# Mutating a minibinder against Bartonella VirB11

The target, type IV secretion system protein VirB11: MKQNFQNLSDETTAIVLTKLKPIDNFLKDESLFEIVINRPYQVMIEGISGWKTIEVPEFSFNELMGMAKVIAAYSKQSISDKNPILSATLPNNERIQIVIPPAVKKH

The starting 67-residue binder: PVPNNVKIYIQFPPTNPARKARAKQPPSPARREFVRQALAKLEEYLRRGEISEAEYRRYRRQLEALL

Predicted complex (target, then binder):
């Protein structure tokens, strides 16, 4: 069966992969061990050569929040102040952990 | 103080020799720091009453399993 990415169930997978597109090259790089995002616009990667920090201008705070929500829906979970931590498996068996910040009261 | 942002951590499965060798090493500094910061946020959610003690213990176990 060679239609894994073309099945109807793969449409929800495609939405996740679209959100991950800015780091798709890292997700496909077999030399990497971990990817960490601690702040907007930056991705840290660890691989055989050690750690590197990469600028990713697409990854604003709002984009990262949108990614969290798409991954939550994909894994049949929610992410919110009541469920602030998400643990899921991505389509290619990567494990992902997401922590959102507490809500900031508006002035 | 560091901005309070969305934090994301991705681990690859140990499917090749380099990854298998890496998996035998202690948790990376980045993984330990991710867990430390996540636990601190979790404690803050608990102190504010936004999650229950049962939810706190469940999330803590999930986070500590990364170490």
């Amino acid at each position: 069966m060679k239609q894994n990415f073309q099945n109807l169930s793969d449409e929800t997978t495609a939405i996740v992969l679209t959100k991950l597109k800015p780091i798709d090259n890292f997700l496909k790089d077999e030399s990497l061990f971990e990817i960490v995002i601690n702040r907007p616009y930056q991705v840290m990667i660890e691989g055989i050569s050690g750690w590197k920090t990469i600028e990713v201008p697409e990854f604003s705070f709002n984009e990262l929040m949108g990614m969290a929500k798409v991954i939550a829906a994909y894994s049949k979970q929610s992410i919110s102040d009541k469920n602030p931590i998400l643990s899921a498996t991505l389509p290619n068996n990567e494990r992902i952990q997401i922590v959102i910040p507490p809500a900031v009261k508006k002035h | 103080p560091v901005p309070n942002n969305v934090k994301i951590y991705i681990q690859f499965p140990p499917t090749n020799p380099a990854r298998k060798a890496r998996a035998k090493q202690p948790p990376s500094p980045a993984r330990r720091e991710f867990v430390r910061q996540a636990l601190a946020k979790l404690e803050e959610y608990l102190r504010r009453g936004e999650i229950s003690e049962a939810e706190y213990r469940r999330y803590r176990r999930q986070l500590e399993a990364l170490l």

At the site, binder residues 7–11 form a strand paired with target strands around I35 and Q97. The binder's first helix lies against target F33, while its other helices reach target W51, I85 and P102. All structures and binding outcomes here are computed predictions, not measurements.

## Step 1

How is binding affected by the binder mutations R19Y+R22V+E44I?

Very negatively, the prediction says. Y19 loses arginine's hydrogen bonds to the target backbone at D29 and L32, and V22 loses the salt bridge to target E46. These losses probably outweigh I44's closer contact with target P102.

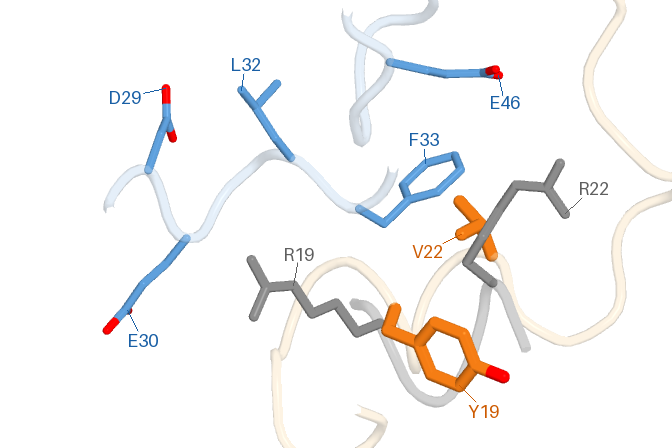
R19Y and R22V near target D29, L32 and E46, with old side chains gray, new ones orange and target residues blue. Dashes in these pictures mark polar contacts in a single prediction; only those that persist from model to model count as bonds in the text.

## Step 2

How does F12Q compare with the best design so far?

It probably matches it, and is not kept. This loop residue trades packing against target L27, L32 and I35 for hydrogen bonds to the target backbone at F26 and L27, apparently an even exchange.

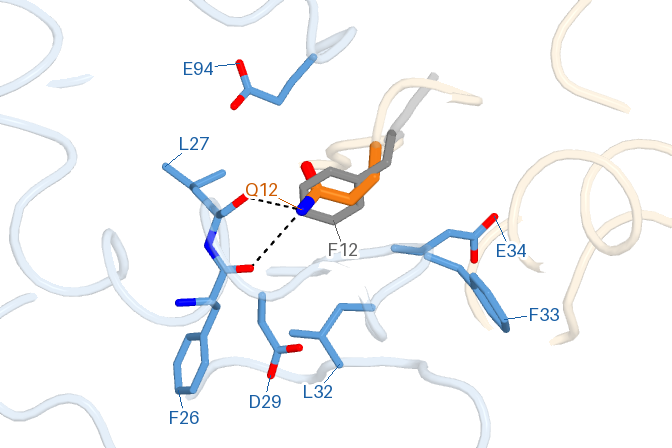
F12Q beside target F26, L27, L32 and F33.

## Step 3

Do I10M+R19Y+I51W and the starting design bind about equally?

No, the variant's predicted binding is far worse. M10 reaches target I23 and W51 meets target P84, but Y19 again forfeits arginine's hydrogen bonds. Shared with step 1, R19Y is a likely cause, though not isolated.

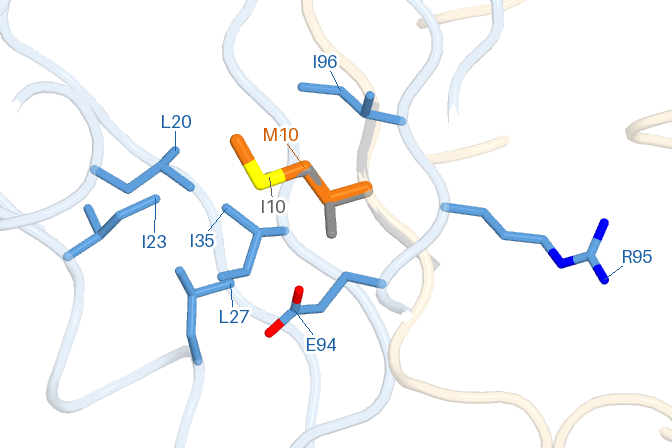
I10M among target I23, I35 and I96.

## Step 4

Does V6N+Q11Y+I51W make the binder bind better?

No, predicted binding drops sharply. The variant cannot be placed reliably, so its contacts are unknown. Polar asparagine may suit the greasy pocket of target F61, L64 and M65 less than V6 does, but the other mutations could contribute.

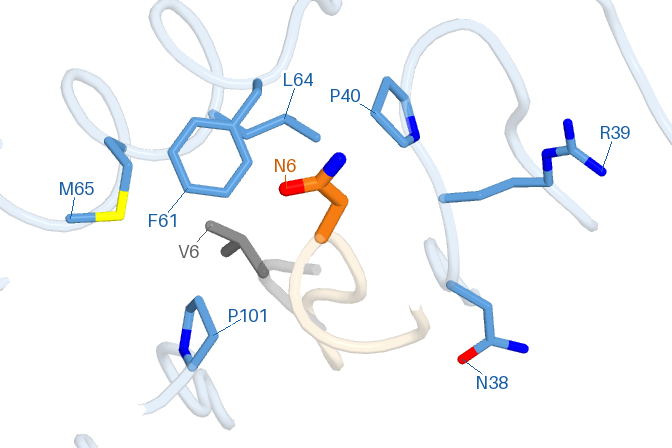
V6N, overlaid on the earlier pose, near target F61, L64 and M65.

## Step 5

Does N4F improve the fit to the target?

No, modelled binding is essentially unchanged. Either side chain rests against target P101, and the ring finds no new partner.

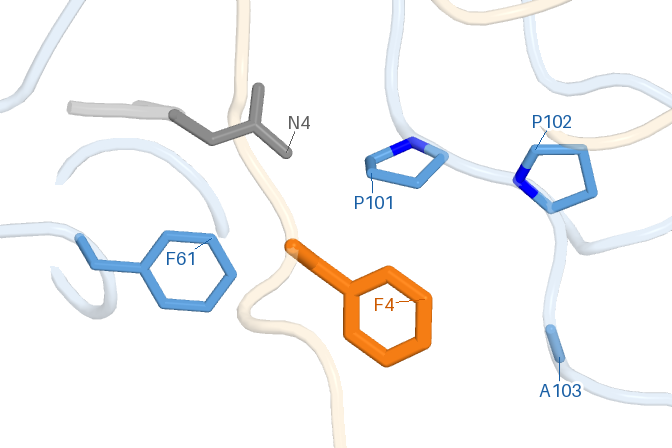
N4F near target P101, with the old binder overlaid on the new pose.

## Step 6

Is it true that V6L boosts affinity?

No, predicted affinity stays level. Leucine keeps valine's contacts with target F61, L64 and M65 and adds target I100 and P101. The pocket seems to accept the extra bulk without rewarding it.

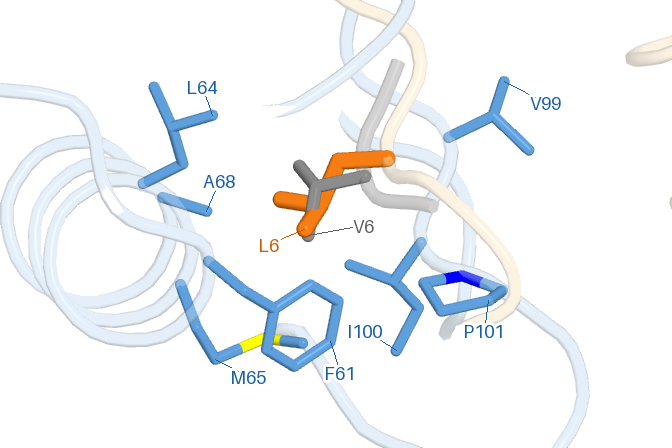
V6L among target F61, L64, M65, I100 and P101.

## Step 7

What does I8R+R19L+F34M do to binding?

It greatly weakens predicted binding, leaving no dependable pose. I8 normally nestles among target I37, I96 and I98, where burying a charge should be costly. The mutations also remove R19's hydrogen-bonding group and F34's ring against target Q97 and V99, so the cause is uncertain.

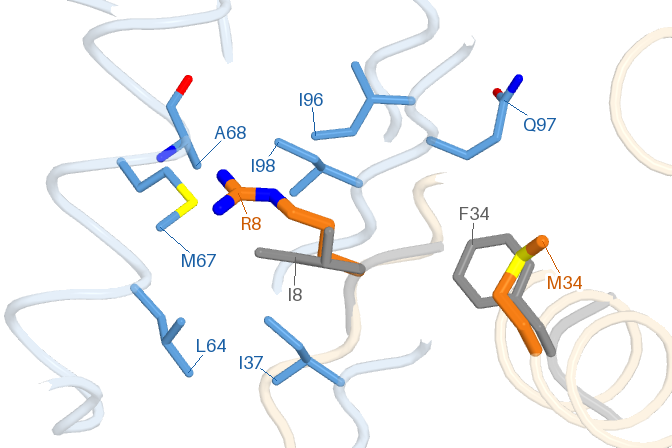
I8R and F34M, overlaid on the earlier pose, near target I37, I96, Q97 and I98.

## Step 8

How does N5D fare against the best design so far?

It probably outperforms it, and is carried forward. Both side chains lie against target R39 and P40, but aspartate's negative charge plausibly complements the arginine. Binder K7 and I51 also settle against target N38 and P84, respectively.

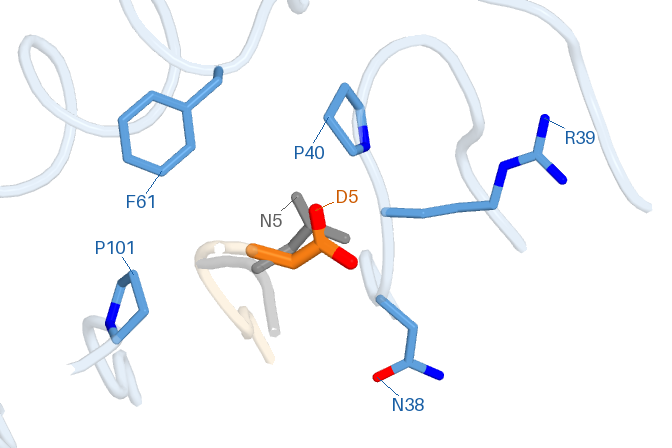
N5D beside target R39 and P40.

## Step 9

Does F12I+E44R+I51M leave binding about equal?

No, the variant is predicted to bind worse. I12 loses phenylalanine's reach to target L27 and I35, R44 leaves target P102, and M51 stays on target P84. Binder Y45 also loses its hydrogen bonds to the target backbone, so several losses may add up.

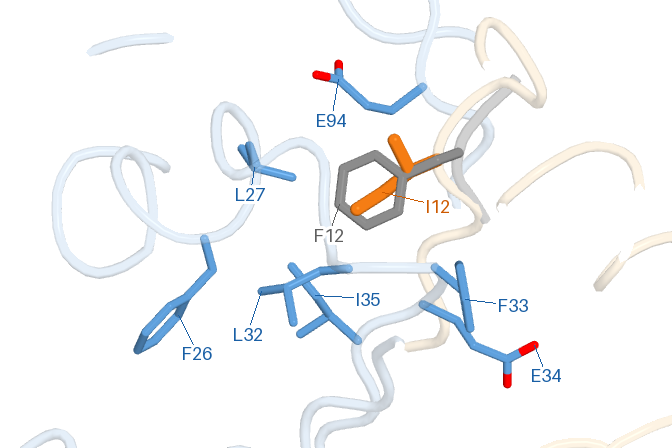
F12I near target L27, L32, F33 and I35.

## Step 10

Does K41I make for a better binder?

Yes, computed binding goes up, and the mutation joins N5D. Lysine on the second helix only grazes the target, whereas isoleucine sits against target V99 and P101. A branched hydrocarbon likely suits this nonpolar patch.

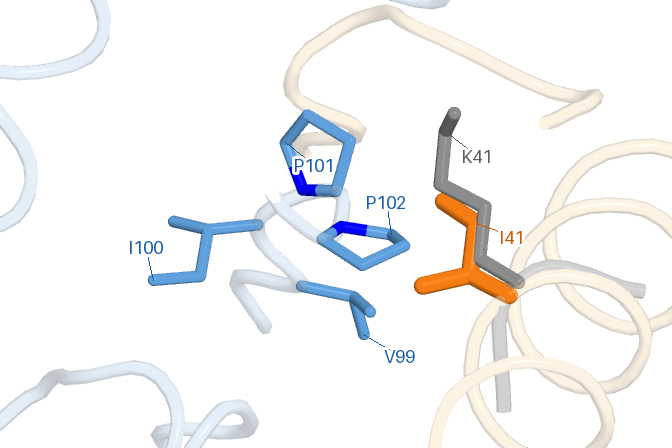
K41I beside target V99 and P101.

## Step 11

Does I10T+S28P+Q62L improve complementarity?

No, modelled binding worsens. T10 keeps the strand pairing but loses isoleucine's packing with target L27, E94 and I96, and P28 gives up a hydrogen bond to target E34. New packing, including L62 against target I85 and S87, apparently cannot compensate.

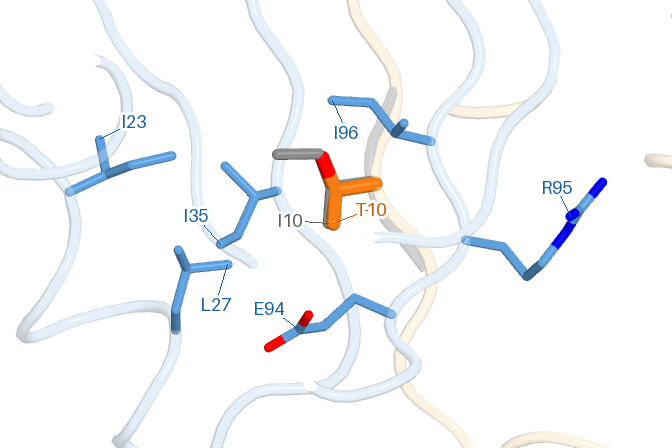
I10T among target L27, I35, E94 and I96.

## Step 12

Would K7L+Y9L+F12Q raise affinity?

Yes, predicted affinity rises, and all three are kept. L7 trades a hydrogen bond to target N38 for packing against target V99. L9 loses tyrosine's hydrogen bond to target E34 but still touches it, and Q12 again bonds to the target backbone at F26 and L27. F12Q alone is neutral in step 2, hinting that the leucines or the combination matter.

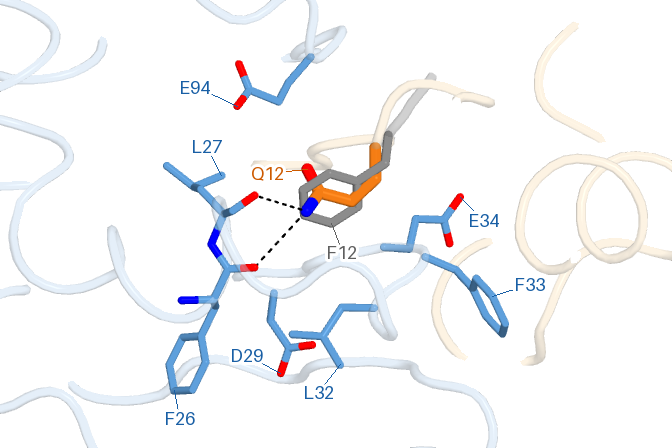
F12Q beside target F26, L27 and F33.

## Step 13

How does R31P affect binding?

Negatively, by prediction. Proline touches target W51 but gives up the salt bridge to target E34. Losing that charge pair probably hurts, and proline may also disturb the second helix.

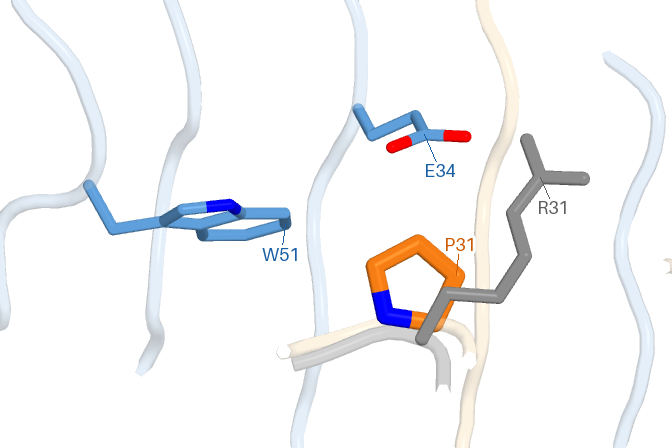
R31P near target E34 and W51.

## Step 14

How does R19W measure up to the best design so far?

It probably underperforms it. Tryptophan lies against target F33 and E34 without arginine's hydrogen bonds to the target backbone at D29 and L32. Binder Q12 picks up those partners, yet arginine still appears the better match for this loop.

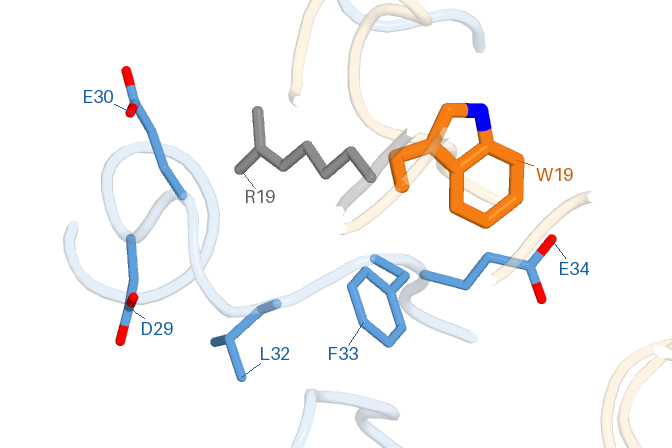
R19W near target D29, L32, F33 and E34.

## Step 15

Is L9Q+P13R+A38F about equal to the best design so far?

No, it is expected to bind worse. Q9 gains a hydrogen bond to target E34 but loses packing with target Q97, R13 slips off target E94, and F38 adds target I85 and I98. These mixed changes offer no clear explanation.

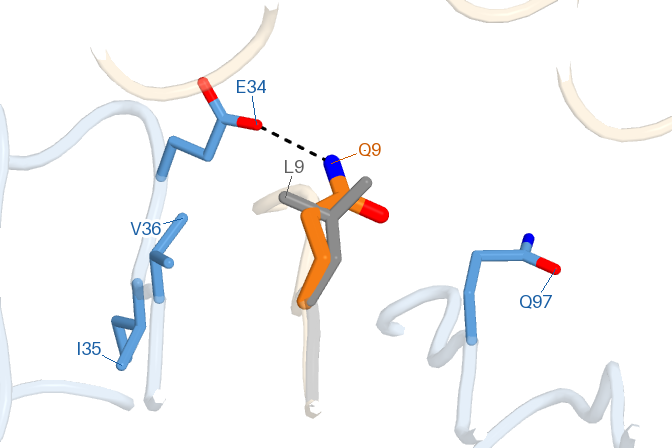
L9Q beside target E34, V36 and Q97.

## Step 16

Does Q37S strengthen binding?

No, predicted binding stays about the same. Glutamine on the second helix merely brushes target N38 and serine makes no lasting contact, so little seems at stake.

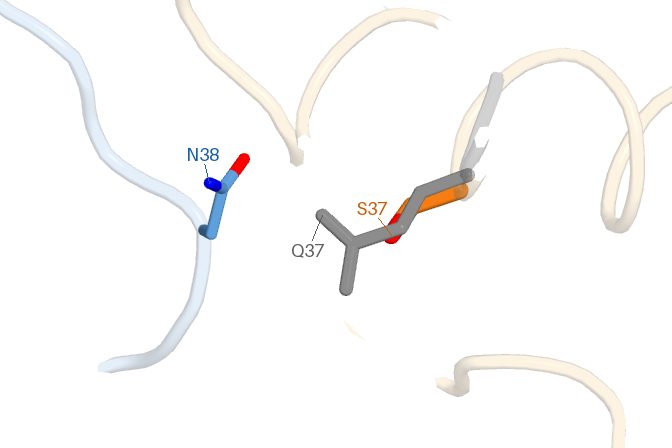
Q37S near target N38.

## Step 17

Does D5E give a better-matched interface?

No, computed binding holds steady. Glutamate keeps both the negative charge and the contacts with target R39 and P40, suggesting that charge matters more than length here.

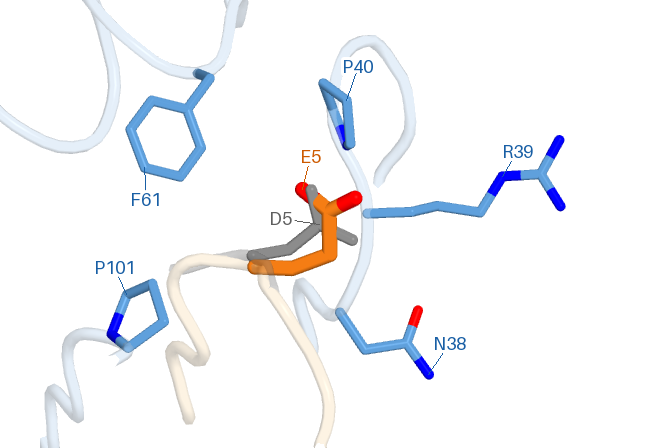
D5E beside target R39 and P40.

## Step 18

Is it true that L7F+R19E+F34Y increases affinity?

No, predicted affinity falls steeply. F7 loses packing with target V99, while Y34 adds a hydrogen bond to target Q97. E19 loses arginine's bonds to the target backbone and may be repelled by target D29 and E30, making it a plausible but unproven cause.

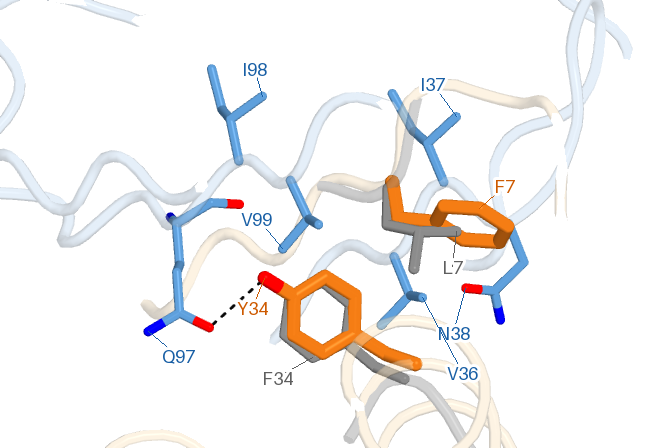
L7F and F34Y near target N38, Q97 and V99.

## The final design

The best design overall carries N5D+K7L+Y9L+F12Q+K41I and is predicted to bind far better than the start.

Its sequence: PVPNDVLILIQQPPTNPARKARAKQPPSPARREFVRQALAILEEYLRRGEISEAEYRRYRRQLEALL

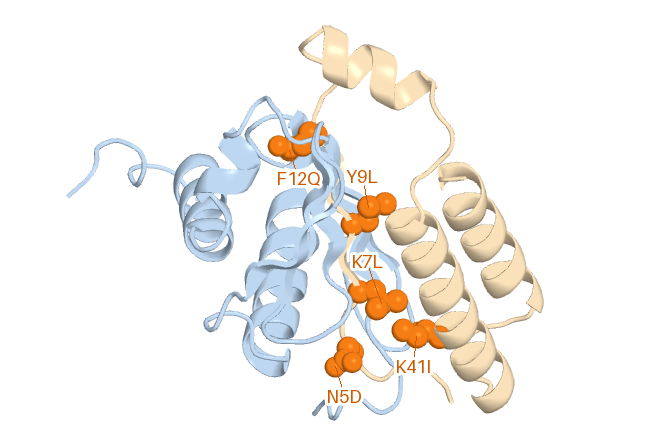
The final complex, with the target pale blue, the binder pale orange and mutated side chains as orange spheres.

## What does this target want from a binder?

The predictions favor a binder strand paired with the target backbone on both sides, with hydrophobic residues at binder positions 6, 8 and 10. Valine or leucine serves at 6, and isoleucine remains at 8 and 10. Leucines at 7 and 9 do well together with glutamine at 12.

Around that core, they favor an acidic residue at 5 beside target R39, and isoleucine at 41 against target V99 and P101. Arginine is preferred at 19, bonding to the target backbone at D29 and L32, and at 31, pairing with target E34.

They argue against replacing R19 or putting proline at 31. Polar or charged residues at 6, 8 and 10 also look unfavorable, although that evidence comes only from combined mutations. Added bulk alone, as at positions 4 and 6, brings no predicted gain.